The binder covers a patch of large ribosomal subunit protein uL23, from Pseudomonadota, formed by an N-terminal helix, the end of a second helix and the neighbouring loops. It is an antibody Fv, numbered sequentially along each chain. All structures and binding effects described here are computed, and none has been measured.

Target sequence: MKQERLLQILLEPVVTEKSTYVAEAGNQAVFKVCRDATKSEIKAAVESLFSVRVLDVNVVNLKGKMKRHGRFYGRRNGSRKAYVRLSEDSRIELSVNP

Starting Fv: VH: EVQLVESGGGLVQPGGSLRLSCAASGFTLSTYYIHWVRQAPGKGLEWVAKILAYYGNTYYADSVKGRFTISADTSKNTAYLQMNSLRAEDTAVYYCSRSDIANPDYPLDYWGQGTLVTVSS VL: DIQMTQSPSSLSASVGDRVTITCRASQDINNYLAWYQQKPGKAPKLLIYSASTLQSGVPSRFSGSRSGTDFTLTISSLQPEDFATYYCQQGYRLRSATFGQGTKVEIK

Predicted starting complex, target first:
């Protein structure tokens, strides 16, 4: 996988009550990823960018919400989340504040 | 042609500070991990620190945490190692090196020629 | 931490000899091991990565292999320019890139 693709995989970290729970309970991190990202690409990107080893990746595709614009309906773009389980010696610090 | 050129080494007293520079050419520094690796006289190689400037991730060996800071200036294609609270055991040749983020085991494929830091009272 | 134990710490050999250097990891590191050559007063040079893949420009007399946590660097026919110190490095624990202590190859 080329550097350019690897840098495009992870869009943003997901920090919610659910993602905080999985981080504490199972040493996991959650990311919003590009829609065409494969599990192997996500694993490589997380391992490279955070210098960790990834044990497992689970992905979820989320439908976009229907939006009304006057008399018309349109669907927002969907999103793709990755639940990434890290080796026991690895942690990724995720924060909404820098 | 990929090149890394270290500078900023010298003689410094214990407790002193020194900043090393690693000027990169032939590649965009920010999309590679830039490493510092040191070698005490007559000794083996010791990894010190690395940075991925694209995201700002930094990592340090336990022996230097809290005393050394790695940074980068992407507009100058240059990485830095700020060394504070220097000790005699920090005396070494300091090498700058890189690893490609696309390679899963991140070997250090290019090295500079090193700069000598001597910490002596 | 992952400890890398090289053996021997030094060896003497003649031009043309087959030389074998061993590196043992304290735990499983997959094939994530690199070999470096360092001549006096010079920076290290990458020879092999991923246990057995030759870096571009490295002569084919160098080869690497893996058996479990034991890794081997072999020089099939030692040349005068091969007298140097060789280091292994694990690439599995990326936040603590551990090197072996080195093996010095000297002229007999």
């Amino acid at each position: 996988m080329k550097q350019e693709r690897l840098l495009q995989i992870l869009l943003e970290p997901v920090v919610t009550e659910k993602s905080t729970y999985v981080a504490e309970a199972g040493n996991q991190a959650v990311f919003k990823v590009c829609r065409d990202a494969t599990k192997s690409e996500i694993k490589a990107a997380v391992e490279s960018l955070f210098s960790v080893r990834v044990l497992d990746v689970n992905v979820v595709n989320l439908k976009g919400k229907m939006k009304r614009h006057g008399r018309f309906y349109g669907r927002r773009n969907g999103s793709r989340k990755a639940y990434v389980r890290l080796s026991e010696d690895s942690r990724i610090e995720l924060s909404v504040n820098p | 042609e990929v090149q890394l050129v270290e500078s900023g080494g010298g003689l410094v007293q214990p407790g002193g500070s020194l900043r090393l520079s690693c000027a990169a050419s032939g590649f965009t520094l920010s999309t590679y991990y830039i490493h510092w690796v040191r070698q005490a006289p007559g000794k083996g190689l010791e990894w010190v620190a690395k940075i991925l400037a694209y995201y700002g991730n930094t990592y340090y060996a336990d022996s230097v945490k809290g005393r050394f800071t790695i940074s980068a200036d992407t507009s100058k294609n240059t990485a830095y190692l700020q060394m504070n609270s220097l000790r005699a055991e920090d005396t070494a040749v300091y090498y700058c090196s890189r690893s490609d983020i696309a390679n899963p085991d991140y070997p250090l494929d290019y090295w500079g020629q090193g700069t000598l830091v001597t910490v002596s009272s | 931490d992952i400890q890398m134990t090289q053996s021997p710490s030094s060896l003497s050999a003649s031009v043309g000899d087959r030389v074998t250097i061993t590196c043992r990891a304290s735990q499983d590191i997959n094939n994530y091991l690199a070999w470096y050559q360092q001549k006096p007063g010079k920076a290290p040079k990458l020879l092999i990565y991923s246990a057995s893949t030759l870096q571009s420009g490295v002569p084919s007399r160098f080869s690497g292999s893996r058996s479990g946590t034991d890794f081997t660097l072999t020089i099939s026919s030692l040349q005068p320019e091969d007298f140097a110190t060789y280091y292994c490095q694990q690439g599995y624990r990326l936040r603590s890139a551990t090197f072996g202590q080195g093996t010095k190859v000297e002229i007999k």

Residues marked VH or VL belong to the binder, and unmarked ones to the target. Initially, VH lies over Gln3, Leu6 and Leu7 and the stretch from Ser48 to Ser51, while VL meets Arg53 and Asp89. Each variant is compared with the parent sequence, the best design up to that point.

The first variant combines VH Y32F with VL Y92R, for a predicted loss. VH Phe32 rests against Gln3 as the tyrosine did. VL Tyr92, in CDR-L3, lay against Arg53 and hydrogen-bonded to it through its backbone, whereas the arginine contacts Glu47 instead. VH Pro104 also loses its bond to Arg53, so disruption around that residue is the likelier cause.

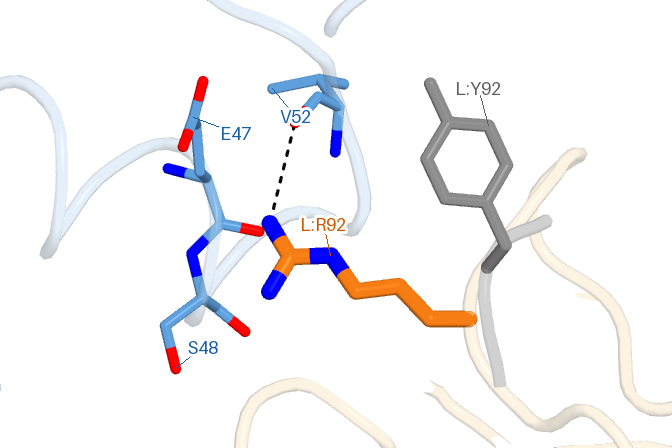
VL Y92R near Glu47, Ser48 and Val52, with the old binder laid onto the new pose, the old side chain gray, the new one orange and target residues blue. Dashes in these pictures mark polar contacts in a single prediction; some don't hold up in repeat predictions, and the text doesn't count them.

VH Y59S with VL Y92M is predicted to bind much more weakly. VH Tyr59, in CDR-H2, bonded to the Phe50 backbone and touched Ser51, and serine is probably too short to do the same. Methionine removes the flat ring beside Arg53. The variant cannot be placed reliably, so its contacts are unknown.

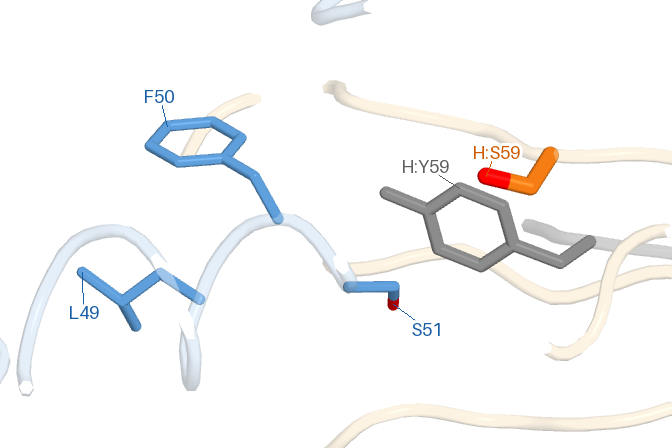
VH Y59S beside Leu49, Phe50 and Ser51.

Pairing VH I101T with VL Y32I brings a large predicted loss. VH Ile101, in CDR-H3, nestled against Gln3, Leu6 and Leu7, a largely greasy surface that should suit a smaller, polar threonine less well. VL Tyr32, in CDR-L1, offered another ring to Arg53. No dependable model emerges, and either substitution could be responsible.

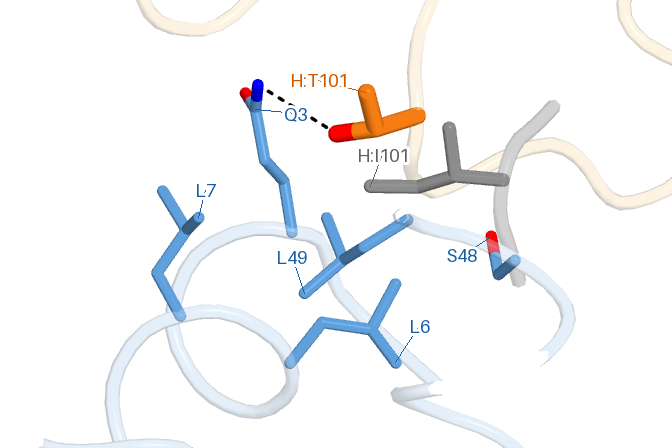
VH I101T among Gln3, Leu6, Leu7, Ser48 and Leu49.

A variant carrying VH Y33R, Y55F and Y59V and VL Y92G is predicted to bind far more weakly. VH Tyr33, in CDR-H1, hydrogen-bonded to Ser51 and the backbone of Ser48 and Leu49, while VH Tyr55 leaned on Leu49. With the tyrosines facing Phe50 and Arg53 also gone, much of the aromatic surface changes at once, and the binding mode is unresolved.

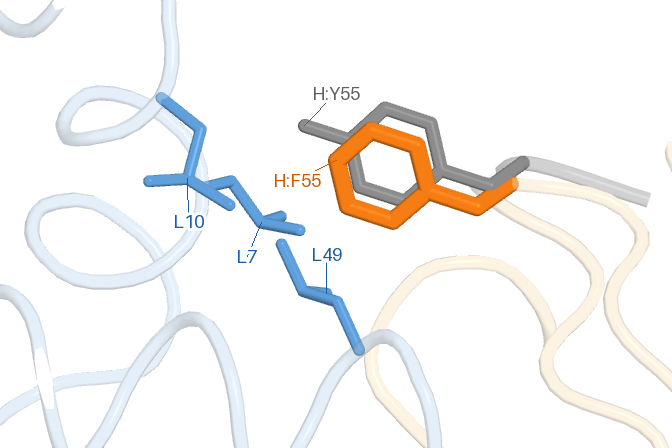
VH Y55F near Leu7, Leu10 and Leu49, with the variant laid onto the parent's pose.

VH T31H with VH Y54K leaves predicted binding essentially unchanged. The histidine gives up threonine's side-chain hydrogen bond to Gln3 but keeps the backbone bond and the contact with Leu7. VH Lys54 touches Leu7 as the tyrosine did, presumably through its hydrocarbon stem. These positions seem tolerant, but the parent sequence stays.

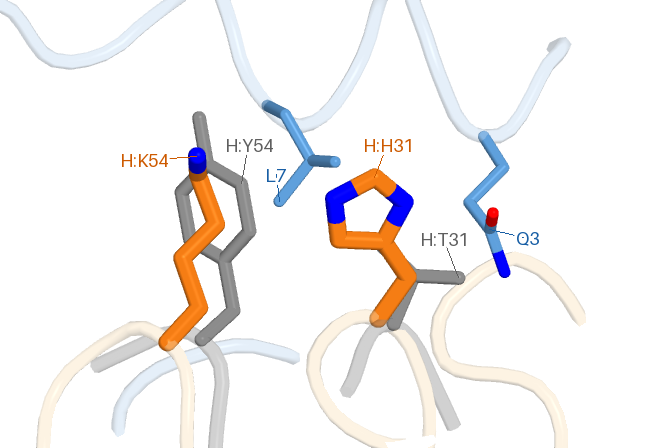
VH T31H and Y54K beside Gln3 and Leu7.

Combining VH I101S and Y106Q with VL R93H and R95W gives a large predicted loss. Serine strips away the hydrophobic bulk facing Leu6 and Leu7, and histidine is unlikely to maintain VL Arg93's salt bridge with Asp89. VH Tyr106 only grazed Glu47, Ser48 and Arg53, and VL Arg95 had no persistent contact. The pose is too uncertain to separate these effects.

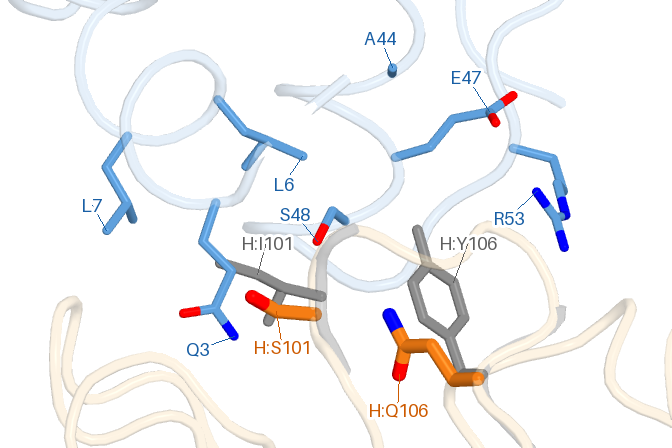
VH I101S and Y106Q near Leu6, Leu7, Ser48 and Arg53, with the variant laid onto the parent's pose.

With VH Y55F, I101A and Y106S and VL G91P, the Fv is predicted to bind much more weakly. Alanine offers the N-terminal helix little to touch, and proline may distort CDR-L3 where the backbone of VL Gly91 bonded to Arg53. The side chains by Leu49 and Ser48 change too. These explanations remain tentative without a trustworthy pose.

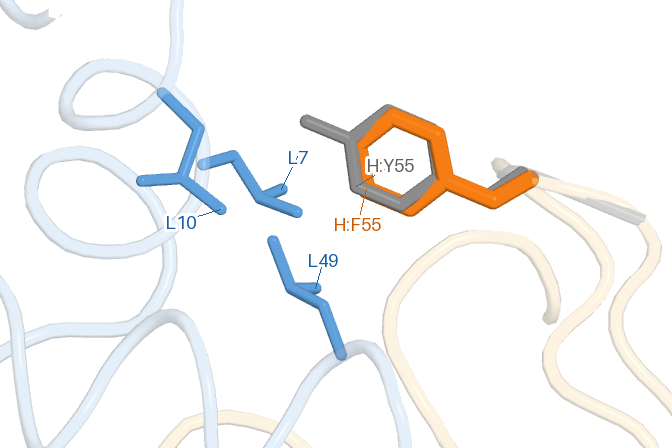
VH Y55F near Leu7, Leu10 and Leu49, with the variant laid onto the parent's pose.

VH Y33H with VL Y32F gives a predicted gain. The shorter histidine lies against Ser48 and keeps the bond to its backbone, but not those to Leu49 and Ser51. VH Ile101 also loses its backbone bond to Ser48. VL Phe32 still meets Arg53, suggesting that this contact needs no hydroxyl. The contacts do not explain the improvement. Both substitutions enter the parent sequence.

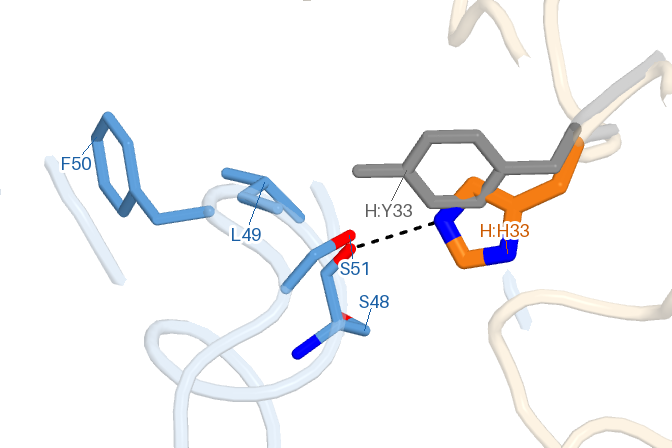
VH Y33H beside Ser48, Leu49, Phe50 and Ser51.

VH I101F together with VL F32Q produces a large predicted loss. The phenylalanine keeps isoleucine's contacts, reaches Leu49 and bonds to Ser48 through its backbone. However, VH His33 lets go of Ser48, VH Thr31 loses its side-chain bond to Gln3, and VL Gln32 no longer holds Arg53. The bulkier side chain may displace its neighbours, or the missing VL ring may be the problem.

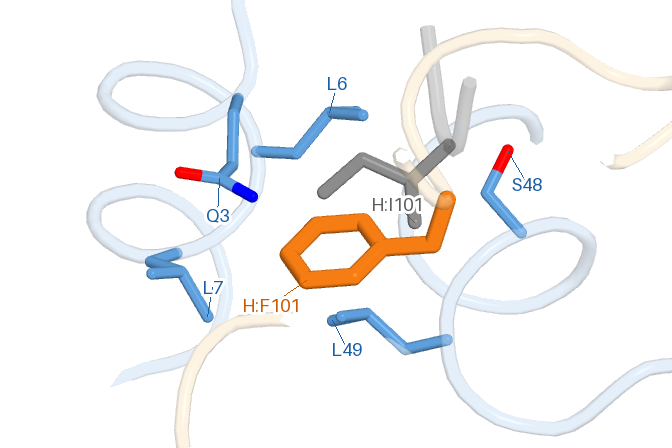
VH I101F among Gln3, Leu6, Leu7, Ser48 and Leu49.

Predicted binding holds about level with VH Y54F and N57T, both in CDR-H2. The phenylalanine covers Leu7 as tyrosine did, so the hydroxyl appears dispensable. Threonine preserves asparagine's hydrogen bond to the Leu49 backbone and adds a contact with Phe50. Neither is carried forward.

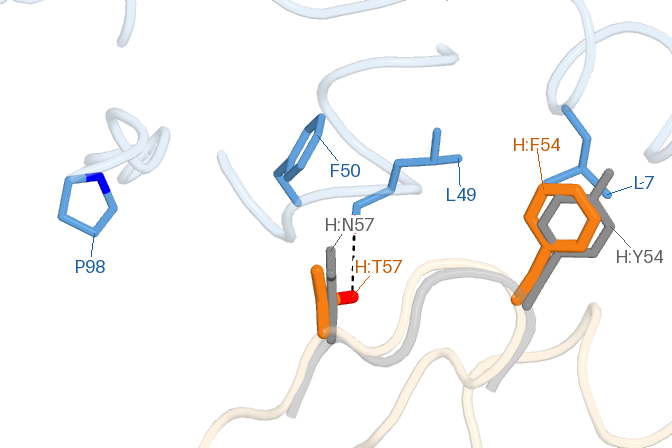
VH N57T and Y54F near Leu7, Leu49 and Phe50.

The variant with VH Y106K and VL L94A is predicted to bind far more weakly. In the current parent sequence, VH Tyr106 lies against Ser48 and bonds to its backbone, and lysine keeps only the packing. VL Leu94 spanned Ser51 and Arg53, whereas alanine merely brushes Ser51. VH His33 also loses Ser48. A gap beside Arg53, or a positive charge near it, could account for the result.

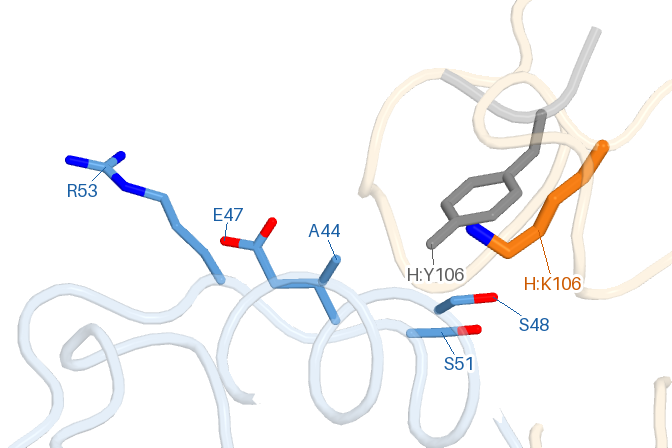
VH Y106K near Glu47, Ser48, Ser51 and Arg53.

VH P104T with VL Y92E results in a predicted loss. Both original residues bonded to Arg53 through their backbones. The threonine now only skims Ser48, and the glutamate finds no lasting partner, although its charge might seem ideal for an arginine. VL Phe32 loses Arg53 as well, which suggests that loop shape and packing matter more here than an opposite charge.

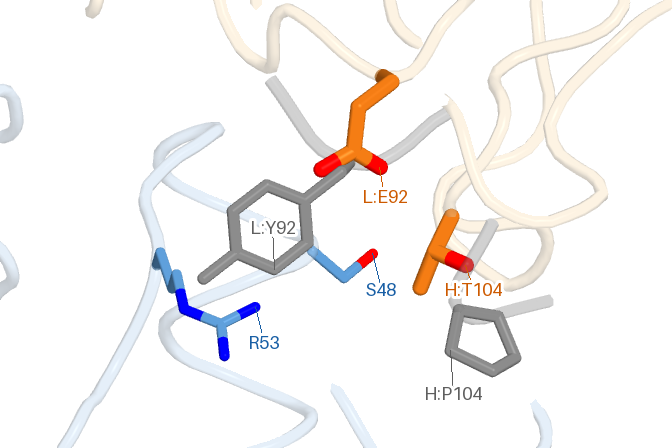
VL Y92E and VH P104T near Ser48 and Arg53.

Substituting VH D100T and Y106R leads to a large predicted loss. VH Asp100 hydrogen-bonded to Gln3, which threonine may not reach, and arginine replaces the ring against Ser48 with a positive charge near Arg53. Together they also make CDR-H3 more basic. The complex cannot be modelled with confidence, leaving the cause open.

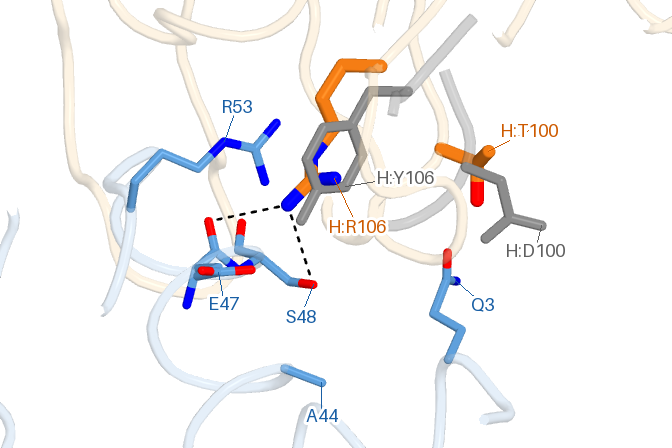
VH Y106R and D100T near Gln3, Glu47, Ser48 and Arg53.

VH K50R with VL L94V is predicted to bind more weakly. The arginine keeps lysine's hydrogen bond to Ser51, but the shorter valine touches Ser51 without reaching Arg53, and VL Arg95 loses its contact with Ser51. New bonds from VH Tyr106 to the Glu47 and Ser51 backbone apparently do not compensate. As with alanine, shortening VL Leu94 may leave Arg53 poorly covered.

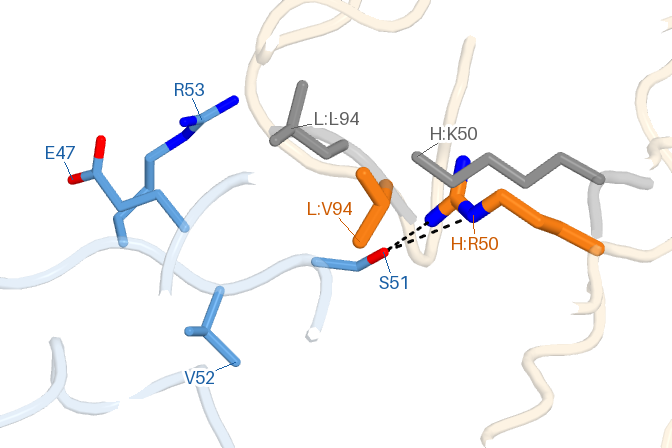
VL L94V and VH K50R around Glu47, Ser51 and Arg53.

Introducing VH Y55K and VL A97L yields a predicted gain. VH Tyr55 touched Leu49 and, in this parent sequence, bonded to the Leu7 backbone. Lysine drops that bond but lies across both Leu49 and Phe50, probably helped by its flexible stem. VL position 97 makes no sustained contact before or after, so any effect is likely indirect. Elsewhere, VL Arg95 forms a salt bridge with Glu93, VH Ala102 meets Gln3 and VH Ile101 regains Ser48. Both substitutions are kept, though their shares cannot be separated.

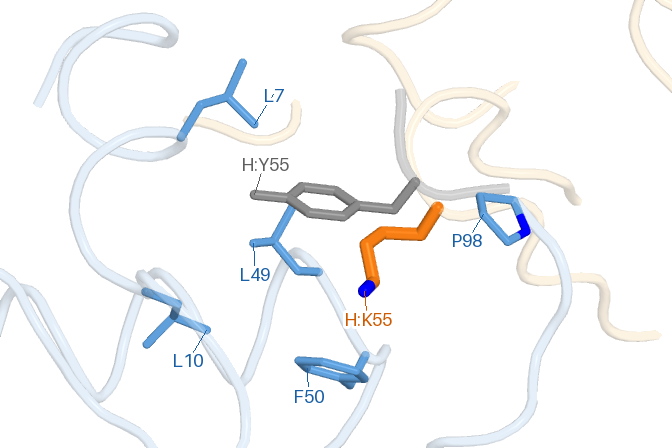
VH Y55K near Leu7, Leu49 and Phe50.

A variant with VH H33Y and Y106L and VL F32Y and R93N is predicted to bind more tightly. VH Tyr33 restores the bonds to Ser51 and the Leu49 backbone, and VL Tyr32 lies against Arg53 as phenylalanine did. VH Leu106 only lightly touches Ser48 and Ser51, giving up tyrosine's hydrogen bond, and VL Asn93 abandons the salt bridge with Asp89. Meanwhile, VH Pro104 settles against Ala44 and bonds to Arg53, perhaps because leucine leaves CDR-H3 more room. All four substitutions pass into the parent sequence, so the earlier pair is reversed in a new context.

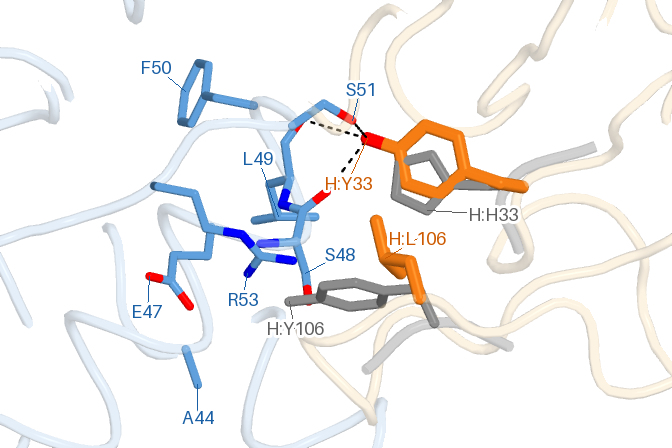
VH H33Y and Y106L near Ser48, Leu49, Ser51 and Arg53.

VH D100Q with VH A102S causes a predicted loss. The aspartate's hydrogen bond and the alanine's packing against Gln3 both dwindle to glancing contacts. VH Ile101 gains a backbone bond to Gln3, but VH Thr31 loses its side-chain bond there, VH Pro104 leaves Ala44 and VH Lys55 leaves Phe50. The larger side chains may shift CDR-H3 out of its fit.

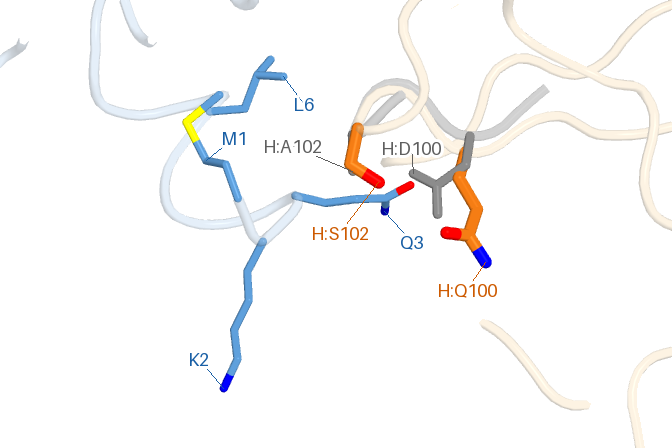
VH A102S and D100Q near Met1, Gln3 and Leu6.

The best design overall differs from the start by VH Y55K and Y106L and VL R93N and A97L. It is predicted to bind much more tightly than the starting Fv, with a confidently modelled interface.

Final Fv: VH: EVQLVESGGGLVQPGGSLRLSCAASGFTLSTYYIHWVRQAPGKGLEWVAKILAYKGNTYYADSVKGRFTISADTSKNTAYLQMNSLRAEDTAVYYCSRSDIANPDLPLDYWGQGTLVTVSS VL: DIQMTQSPSSLSASVGDRVTITCRASQDINNYLAWYQQKPGKAPKLLIYSASTLQSGVPSRFSGSRSGTDFTLTISSLQPEDFATYYCQQGYNLRSLTFGQGTKVEIK

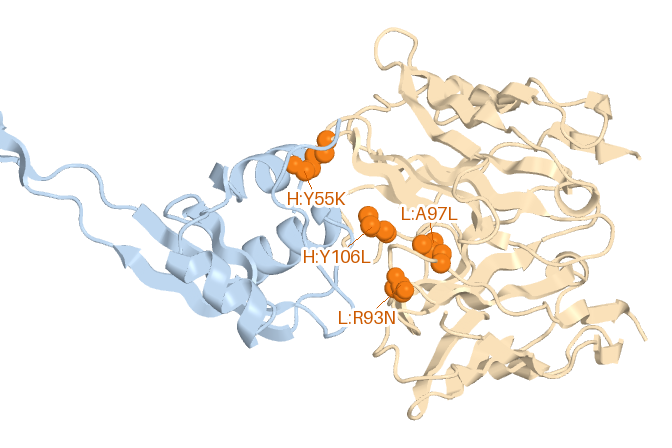
The whole final complex, with the target pale blue, the binder pale orange and side chains that differ from the start as orange spheres.

The predictions favor a binder that grips the N-terminal helix, the end of the second helix and Arg53 together, although no substitution was tested alone. On the N-terminal helix, they favor a medium-sized hydrophobe, VH Ile101, against Leu6 and Leu7, with VH Asp100 bonding to Gln3 and a small VH Ala102 beside it. At the end of the second helix, they favor hydrogen-bond donors such as VH Tyr33, Asn57 and Tyr59 facing the backbone, VH Lys50 at Ser51, and VH Lys55 across Leu49 and Phe50. Around Arg53, they favor aromatic rings at VL 32 and 92, the full length of VL Leu94, and backbone bonds from VL Gly91 and VH Pro104. VL Arg95 supplies a salt bridge to Glu93, while the one to Asp89 appears expendable. VH 31, 54 and 57 allow some variation.

The changes to avoid are those that accompany predicted losses: shrinking or enlarging VH Ile101, replacing VH Asp100 or Tyr59, putting a polar or basic residue at VH 106, shortening VL Leu94, and removing either ring beside Arg53, even for an acidic side chain.